# Variants of a minibinder against an HTH cro/C1-type domain-containing protein

Target, an HTH cro/C1-type domain-containing protein: MKRQVDYTWRVAELMAAAGMHNSTDLIPRLAERGIQLSRPQVYRVVHQRPERVSLQMMAALCDIFGCGVEDLITVTASDVRRKRASSAAATSPAPNVVQLNKSVRPRRARVLSDDD

Starting binder: SFLAYLSAEEFHEMMDRQEGEFNRAVVKRLKSGEINQEEFHRAIQENIAYQRAVRDEFERLYRERNQ

Structure prediction before any mutation:
């Protein structure tokens, strides 16, 4: 019998629910617990599904959110032969990356510094 | 693409603003009952994918600009 296991990393959800609406909001909370992350590092912890995370990081996150490990990670498991209806979401949703112009129109960062 | 005109600082601020606006809206819908917990989870995951794709594109353009 073969088992298929998967997991969902739920830190972003916990942050949003706790009123921490940007990944950088986590930086001072981790620093209070001895974990120093740069902006790119914290972005990866929040937005990228980590394959490896230290137990100390797990403990710090549990303390920050006041939760247990089971709230940080949701585990699913099934028998491979019985369940073929939902493959893992290997087909990532096609991101709307070019839609930034529609939701937020950035002002020019440097007003006419390149040309007139 | 307008990403080619942004400094790294401007890009990060733009992405933080987008993330904050998105999260506030989705949490409001969850608390009002407009969406359930599974819909909330899916919405967060979709925005994570969006954020990753835009960051990957910005980094590609930034490297090209500094070559």
């Amino acid at each position: 019998m073969k088992r298929q296991v998967d997991y969902t990393w739920r830190v972003a959800e916990l942050m949003a629910a706790a009123g921490m609406h940007n990944s950088t909001d986590l930086i001072p909370r981790l620093a209070e617990r001895g974990i120093q992350l740069s902006r790119p590092q914290v972005y990866r912890v929040v937005h990228q599904r980590p394959e490896r995370v230290s137990l100390q990081m797990m403990a710090a996150l549990c303390d920050i959110f006041g939760c247990g490990v089971e709230d940080l990670i949701t585990v699913t498991a099934s028998d491979v032969r019985r369940k073929r209806a939902s493959s893992a979401a290997a087909t990532s949703p096609a991101p709307n990356v070019v839609q930034l112009n529609k939701s937020v129109r950035p002002r020019r960062a440097r007003v006419l510094s390149d040309d007139d | 693409s307008f990403l080619a005109y942004l400094s790294a600082e401007e890009f990060h601020e733009m992405m933080d603003r987008q993330e904050g606006e998105f999260n506030r809206a989705v949490v409001k819908r969850l608390k009002s009952g407009e969406i359930n917990q599974e819909e909330f989870h899916r919405a967060i995951q979709e925005n994570i994918a969006y954020q990753r794709a835009v960051r990957d594109e910005f980094e590609r353009l930034y490297r090209e600009r500094n070559q």

All structures and outcomes here come from computation rather than experiment.

## Step 1: G to S at position 20 and Y to L at position 50

Binder G20 grazes target H21 and N22, while binder Y50 has no steady partner. Together the mutations are expected to leave binding about as it is, so the start remains the working design. In a shifted pose, S20 forms a backbone-to-backbone hydrogen bond with target H21, and L50 rests on target Q99 and L100, without evident benefit.

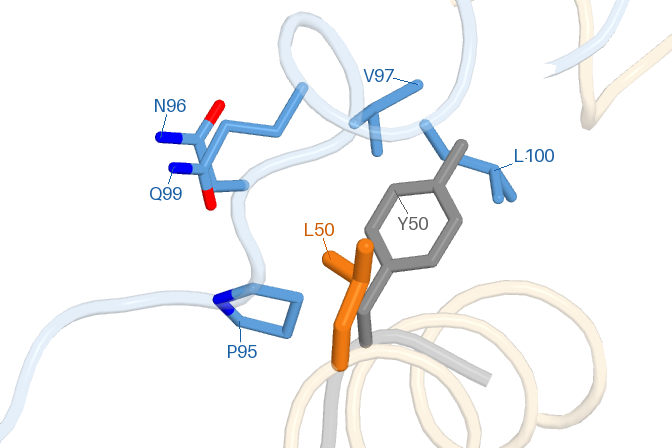
Y to L at position 50, old side chain gray and new orange, with target residues including Q99 and L100 in blue. These views use one predicted model apiece and draw its polar contacts as dashes; a bond that most other predictions lack is treated as absent in the text.

## Step 2: H to E at position 12

Binder H12 lies against target R39. With glutamate there, the design is predicted to bind much the same. E12 only brushes the arginine, so the opposite charges apparently never form a useful pair.

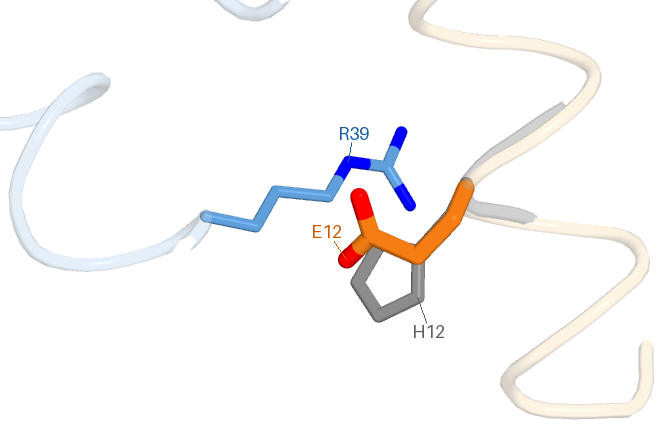
H to E at position 12, beside target R39.

## Step 3: D to S at position 16

Binder D16 lightly touches target N22 and T24. The serine variant is predicted to bind more weakly than the working design. It cannot be placed reliably on the target, and the aspartate's faint contacts do not explain why.

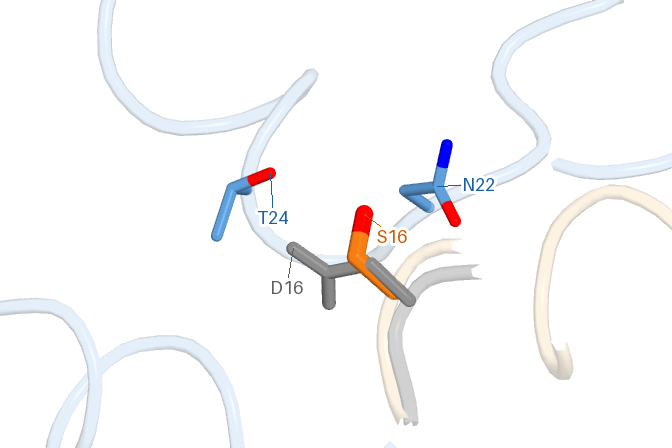
D to S at position 16, overlaid on the earlier pose with target N22 and T24.

## Step 4: E to W at position 10 and E to L at position 19

Binder E10 has no lasting contact, while E19 rests on target N22 and hydrogen-bonds to target H47 and the S23 backbone. The pair is expected to weaken binding. No dependable pose emerges. Leucine's side chain cannot make those hydrogen bonds, a plausible cause, though the tryptophan may contribute.

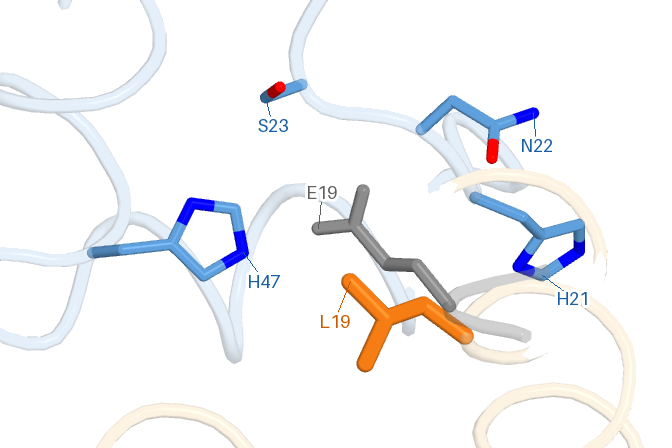
E to L at position 19, overlaid on the earlier pose with target N22, S23 and H47.

## Step 5: V to R at position 54

Binder V54, on the second helix, has no regular target partner. Arginine makes little difference to modelled binding. R54 finds no partner either, although the pose moves and binder E19 loses target N22 and the S23 backbone.

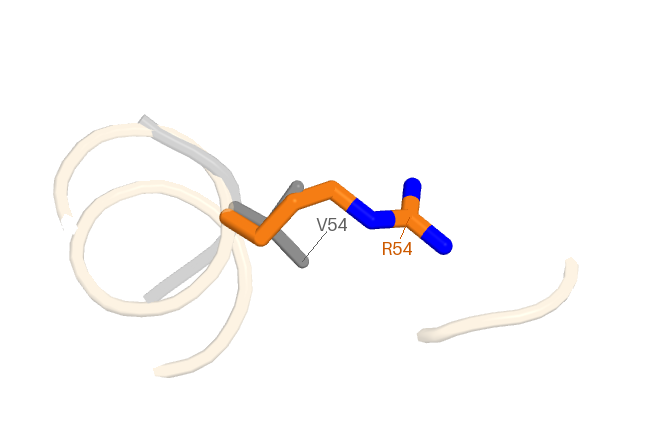
V to R at position 54, with no target residue near enough to draw.

## Step 6: R to Y at position 17

Binder R17 just reaches target N22. The tyrosine variant is predicted to bind on par with the working design. Y17 lies against target V104 and P106, but binder Q51 slips off target H47, perhaps cancelling any gain.

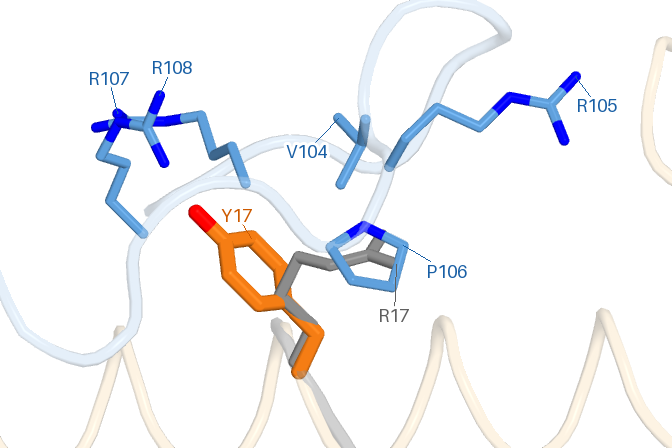
R to Y at position 17, with target V104 through R108.

## Step 7: Y to M at position 50

Binder Y50 makes no consistent contact in the working design. Methionine is expected to leave binding essentially unchanged. M50 meets target N96 and Q99; as with leucine, touching this stretch seems to add little.

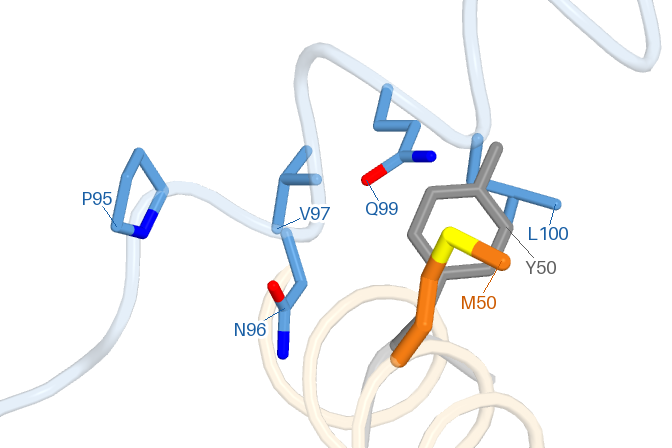
Y to M at position 50, near target N96 and Q99.

## Step 8: Q to Y at position 51

Binder Q51 leans on target H47 and hydrogen-bonds through its backbone to target Y43. With tyrosine, the design is predicted to bind about equally well. It docks differently, however, and Y51 has no stable contact, so this says little about how a ring would fit the original site.

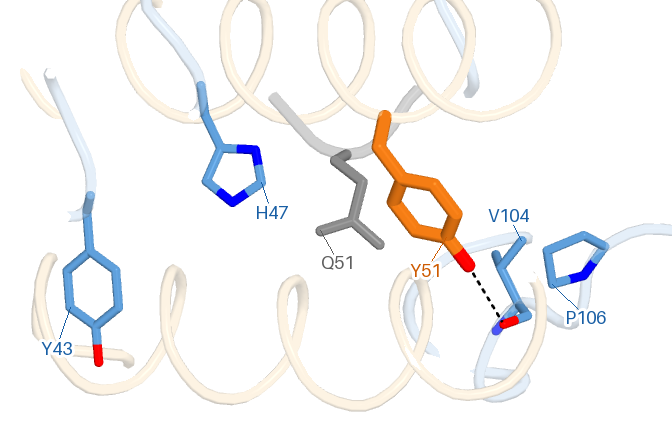
Q to Y at position 51, with target Y43, H47, V104 and P106.

## Step 9: E to T at position 19

Binder E19, which engages target N22, S23 and H47, now changes alone. The threonine variant is predicted to bind less well than the working design. Its placement is uncertain; threonine is probably too short to bridge S23 and H47, and it lacks the charge.

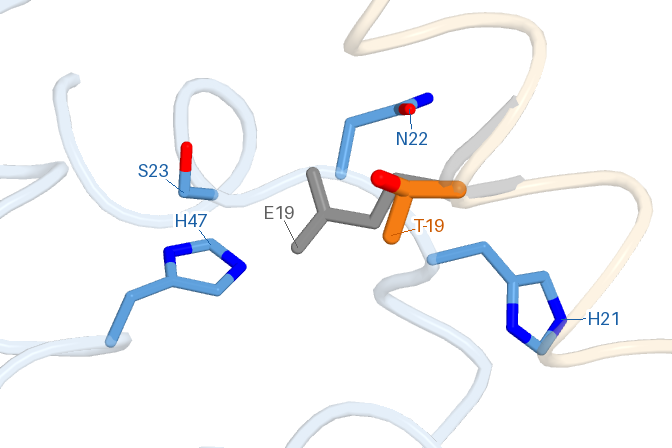
E to T at position 19, overlaid on the earlier pose with target N22, S23 and H47.

## Step 10: E to Q at position 19

This mutation puts an amide in place of the carboxylate that bonds to target H47 and the S23 backbone. It is expected to weaken binding. Again there is no trustworthy pose. Glutamine has glutamate's reach, which suggests that the charge, or the paired acceptor oxygens, matters here.

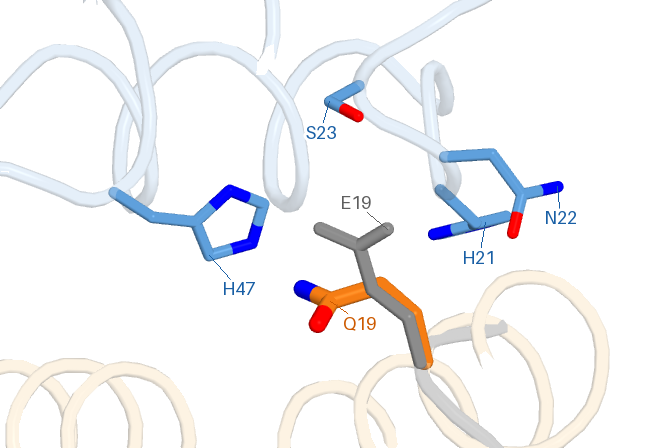
E to Q at position 19, overlaid on the earlier pose with target N22, S23 and H47.

## Step 11: M to Y at position 15

Binder M15, on the first helix, has no steady partner. Tyrosine is predicted to make the design bind far better, and this variant becomes the working design. Y15 packs against target Y43 and H47 and hydrogen-bonds to H47. As the pose adjusts, binder D16 gains a hydrogen bond to target Y43, and binder E19 gains one to target S23. A ring with a polar tip likely suits these polar aromatic partners and helps seat the neighboring binder residues.

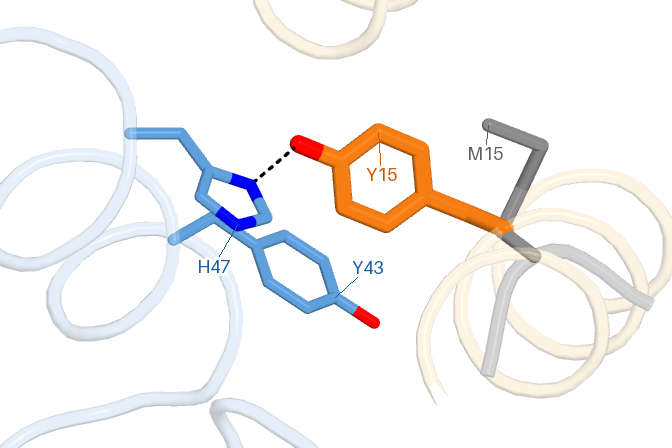
M to Y at position 15, with target Y43 and H47.

## Step 12: R to L at position 55

Binder R55 rests on target Y43, close to target R44. The leucine variant is predicted to bind more strongly than the working design, and it is carried forward. L55 packs against both residues, and binder D56 gains a salt bridge to R44. Removing a positive charge beside another probably explains the gain, which comes even though the shifted pose costs binder E19 its hydrogen bond to target H47.

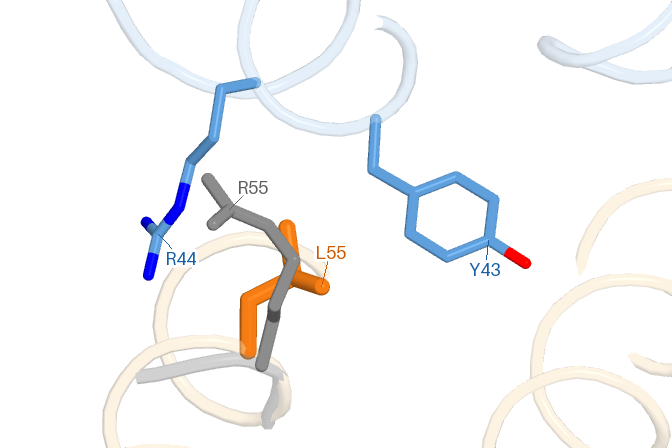
R to L at position 55, with target Y43 and R44.

## Step 13: F to I at position 2 and Q to M at position 51

Binder F2, in the N-terminal loop, has no firm contact at this point, while Q51 lies on target H47. The pair is expected to improve binding, and both mutations are kept. I2 skims target V111, and M51 stays on H47. Binder E19 regains its hydrogen bond to that histidine, and binder V54 reaches target L112. Flexible, nonpolar methionine may fit the histidine ring better, but neither mutation can be credited separately.

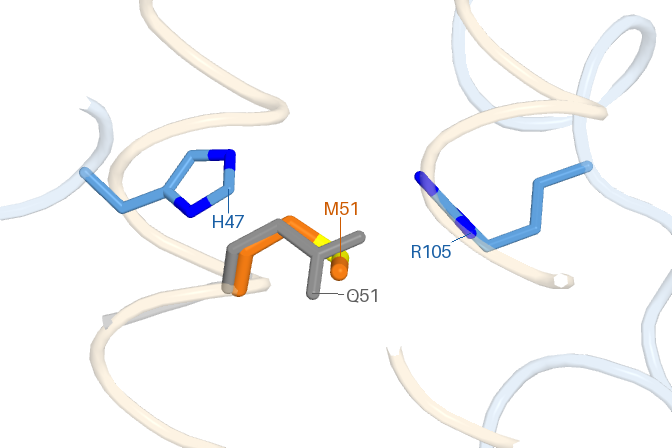
Q to M at position 51, with target H47 and R105.

## Step 14: E to K at position 21

Binder E21 has no persistent target contact. Reversing its charge leaves predicted binding about the same, and the mutation is not kept. K21 is equally unengaged, which probably explains the indifference, although binder I48 and V54 lose their packing on target A12 and L112, respectively.

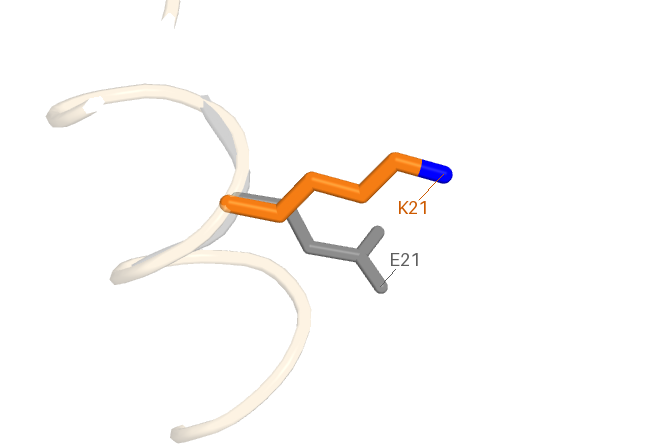
E to K at position 21, with no target residue near enough to draw.

## Step 15: Y to K at position 15

Binder Y15 contacts target Y43 and H47, hydrogen-bonding to the latter. The lysine variant is predicted to bind far more weakly than the working design. K15 still touches Y43 but loses H47, and binder H12 gives up its packing on target P40 and its backbone hydrogen bond to Y43. Like methionine before it, a flexible chain seems a poor substitute for the phenol ring.

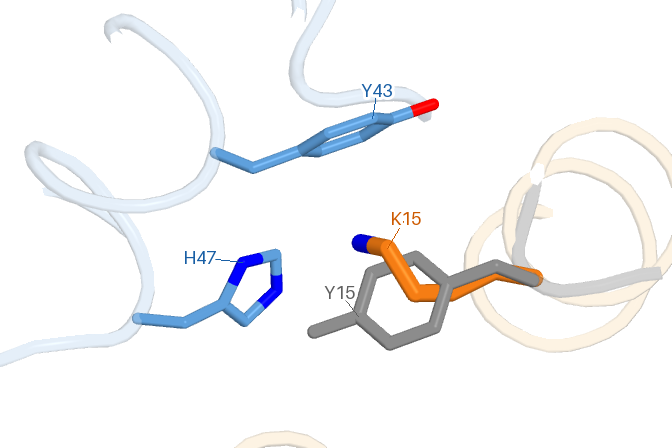
Y to K at position 15, with target Y43 and H47.

## Step 16: R to W at position 42

Binder R42 sits against target V97. Tryptophan is expected to weaken binding. W42 keeps that contact, and others appear elsewhere, including a salt bridge from binder E9 to target R39, so the contacts do not account for the loss.

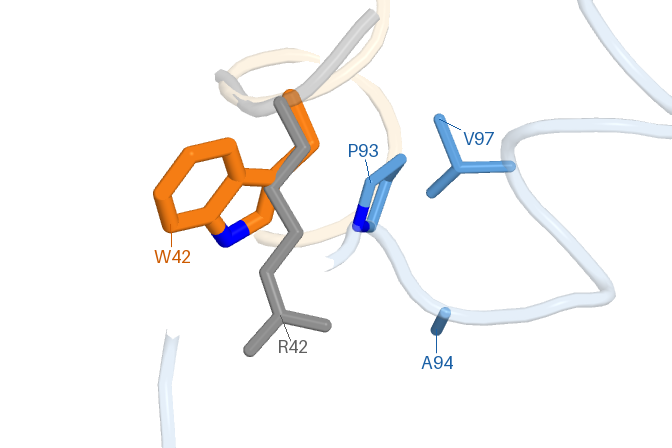
R to W at position 42, with target P93, A94 and V97.

## Step 17: N to F at position 47

Binder N47, on the second helix, lacks a steady partner. With phenylalanine, the design is predicted to bind much as before. F47 finds no partner either, so the added hydrophobic surface seems to go unused.

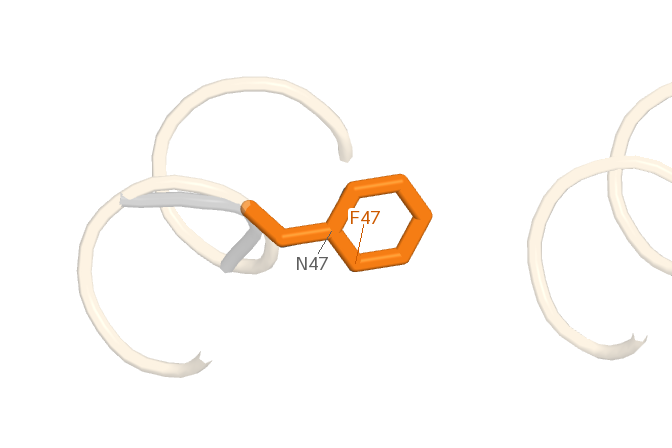
N to F at position 47, with no target residue near enough to draw.

## Step 18: E to D at position 19 and Y to F at position 50

Binder E19 touches target N22 and hydrogen-bonds to target S23 and H47, while binder Y50 now rests on target L112. This variant is expected to bind more weakly than the working design. D19 retains only the bond to H47, F50 loses L112, and binder D16 loses its salt bridge to target R39. Aspartate is probably too short to span the site, though the change at position 50 may share responsibility.

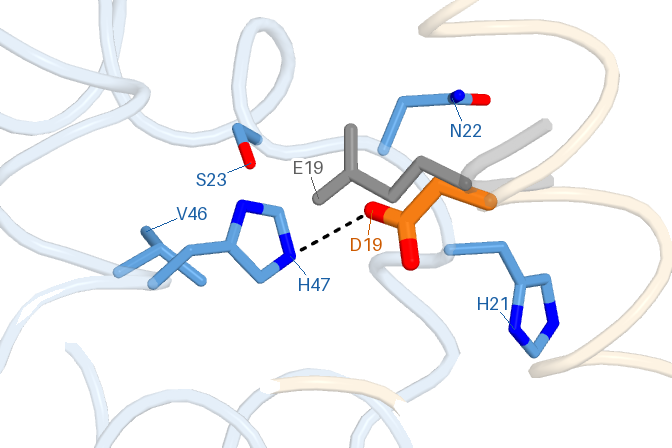
E to D at position 19, with target N22, S23 and H47.

## The resulting design and what the target wants

The best design of the series comes from step 13 and is predicted to bind far better than the start. It carries F to I at position 2, M to Y at position 15, Q to M at position 51 and R to L at position 55.

Final binder: SILAYLSAEEFHEMYDRQEGEFNRAVVKRLKSGEINQEEFHRAIQENIAYMRAVLDEFERLYRERNQ

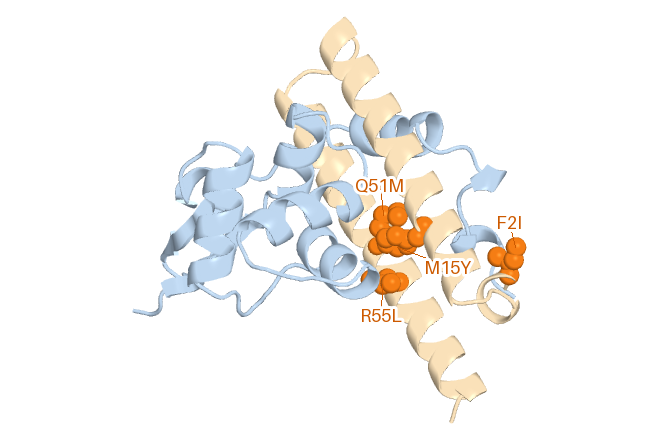
The final complex, target pale blue and binder pale orange, with side chains that differ from the start as orange spheres.

The predictions favor a binder built around target Y43 and H47. On the first helix, that means tyrosine at position 15, offering both a ring and a hydrogen bond, and glutamate at 19, apparently for the reach and charge to link target S23 and H47. Aspartate, preferred to serine at 16, ends up paired with target R39.

On the second helix, they favor nonpolar leucine at 55, with acidic D56 and E59 nearby to meet target R44. Methionine at 51 sits on target H47, though its benefit is seen only together with isoleucine at 2. Binder F40, H41, I44 and I48 cover target A12 and E13, but their preferences are untested.

The predictions argue against shortening or neutralizing binder E19, placing a flexible chain at 15, keeping a positive charge at 55, or putting tryptophan at 42. They offer little reward for mutations that reach no target residue, as at 21 and 47.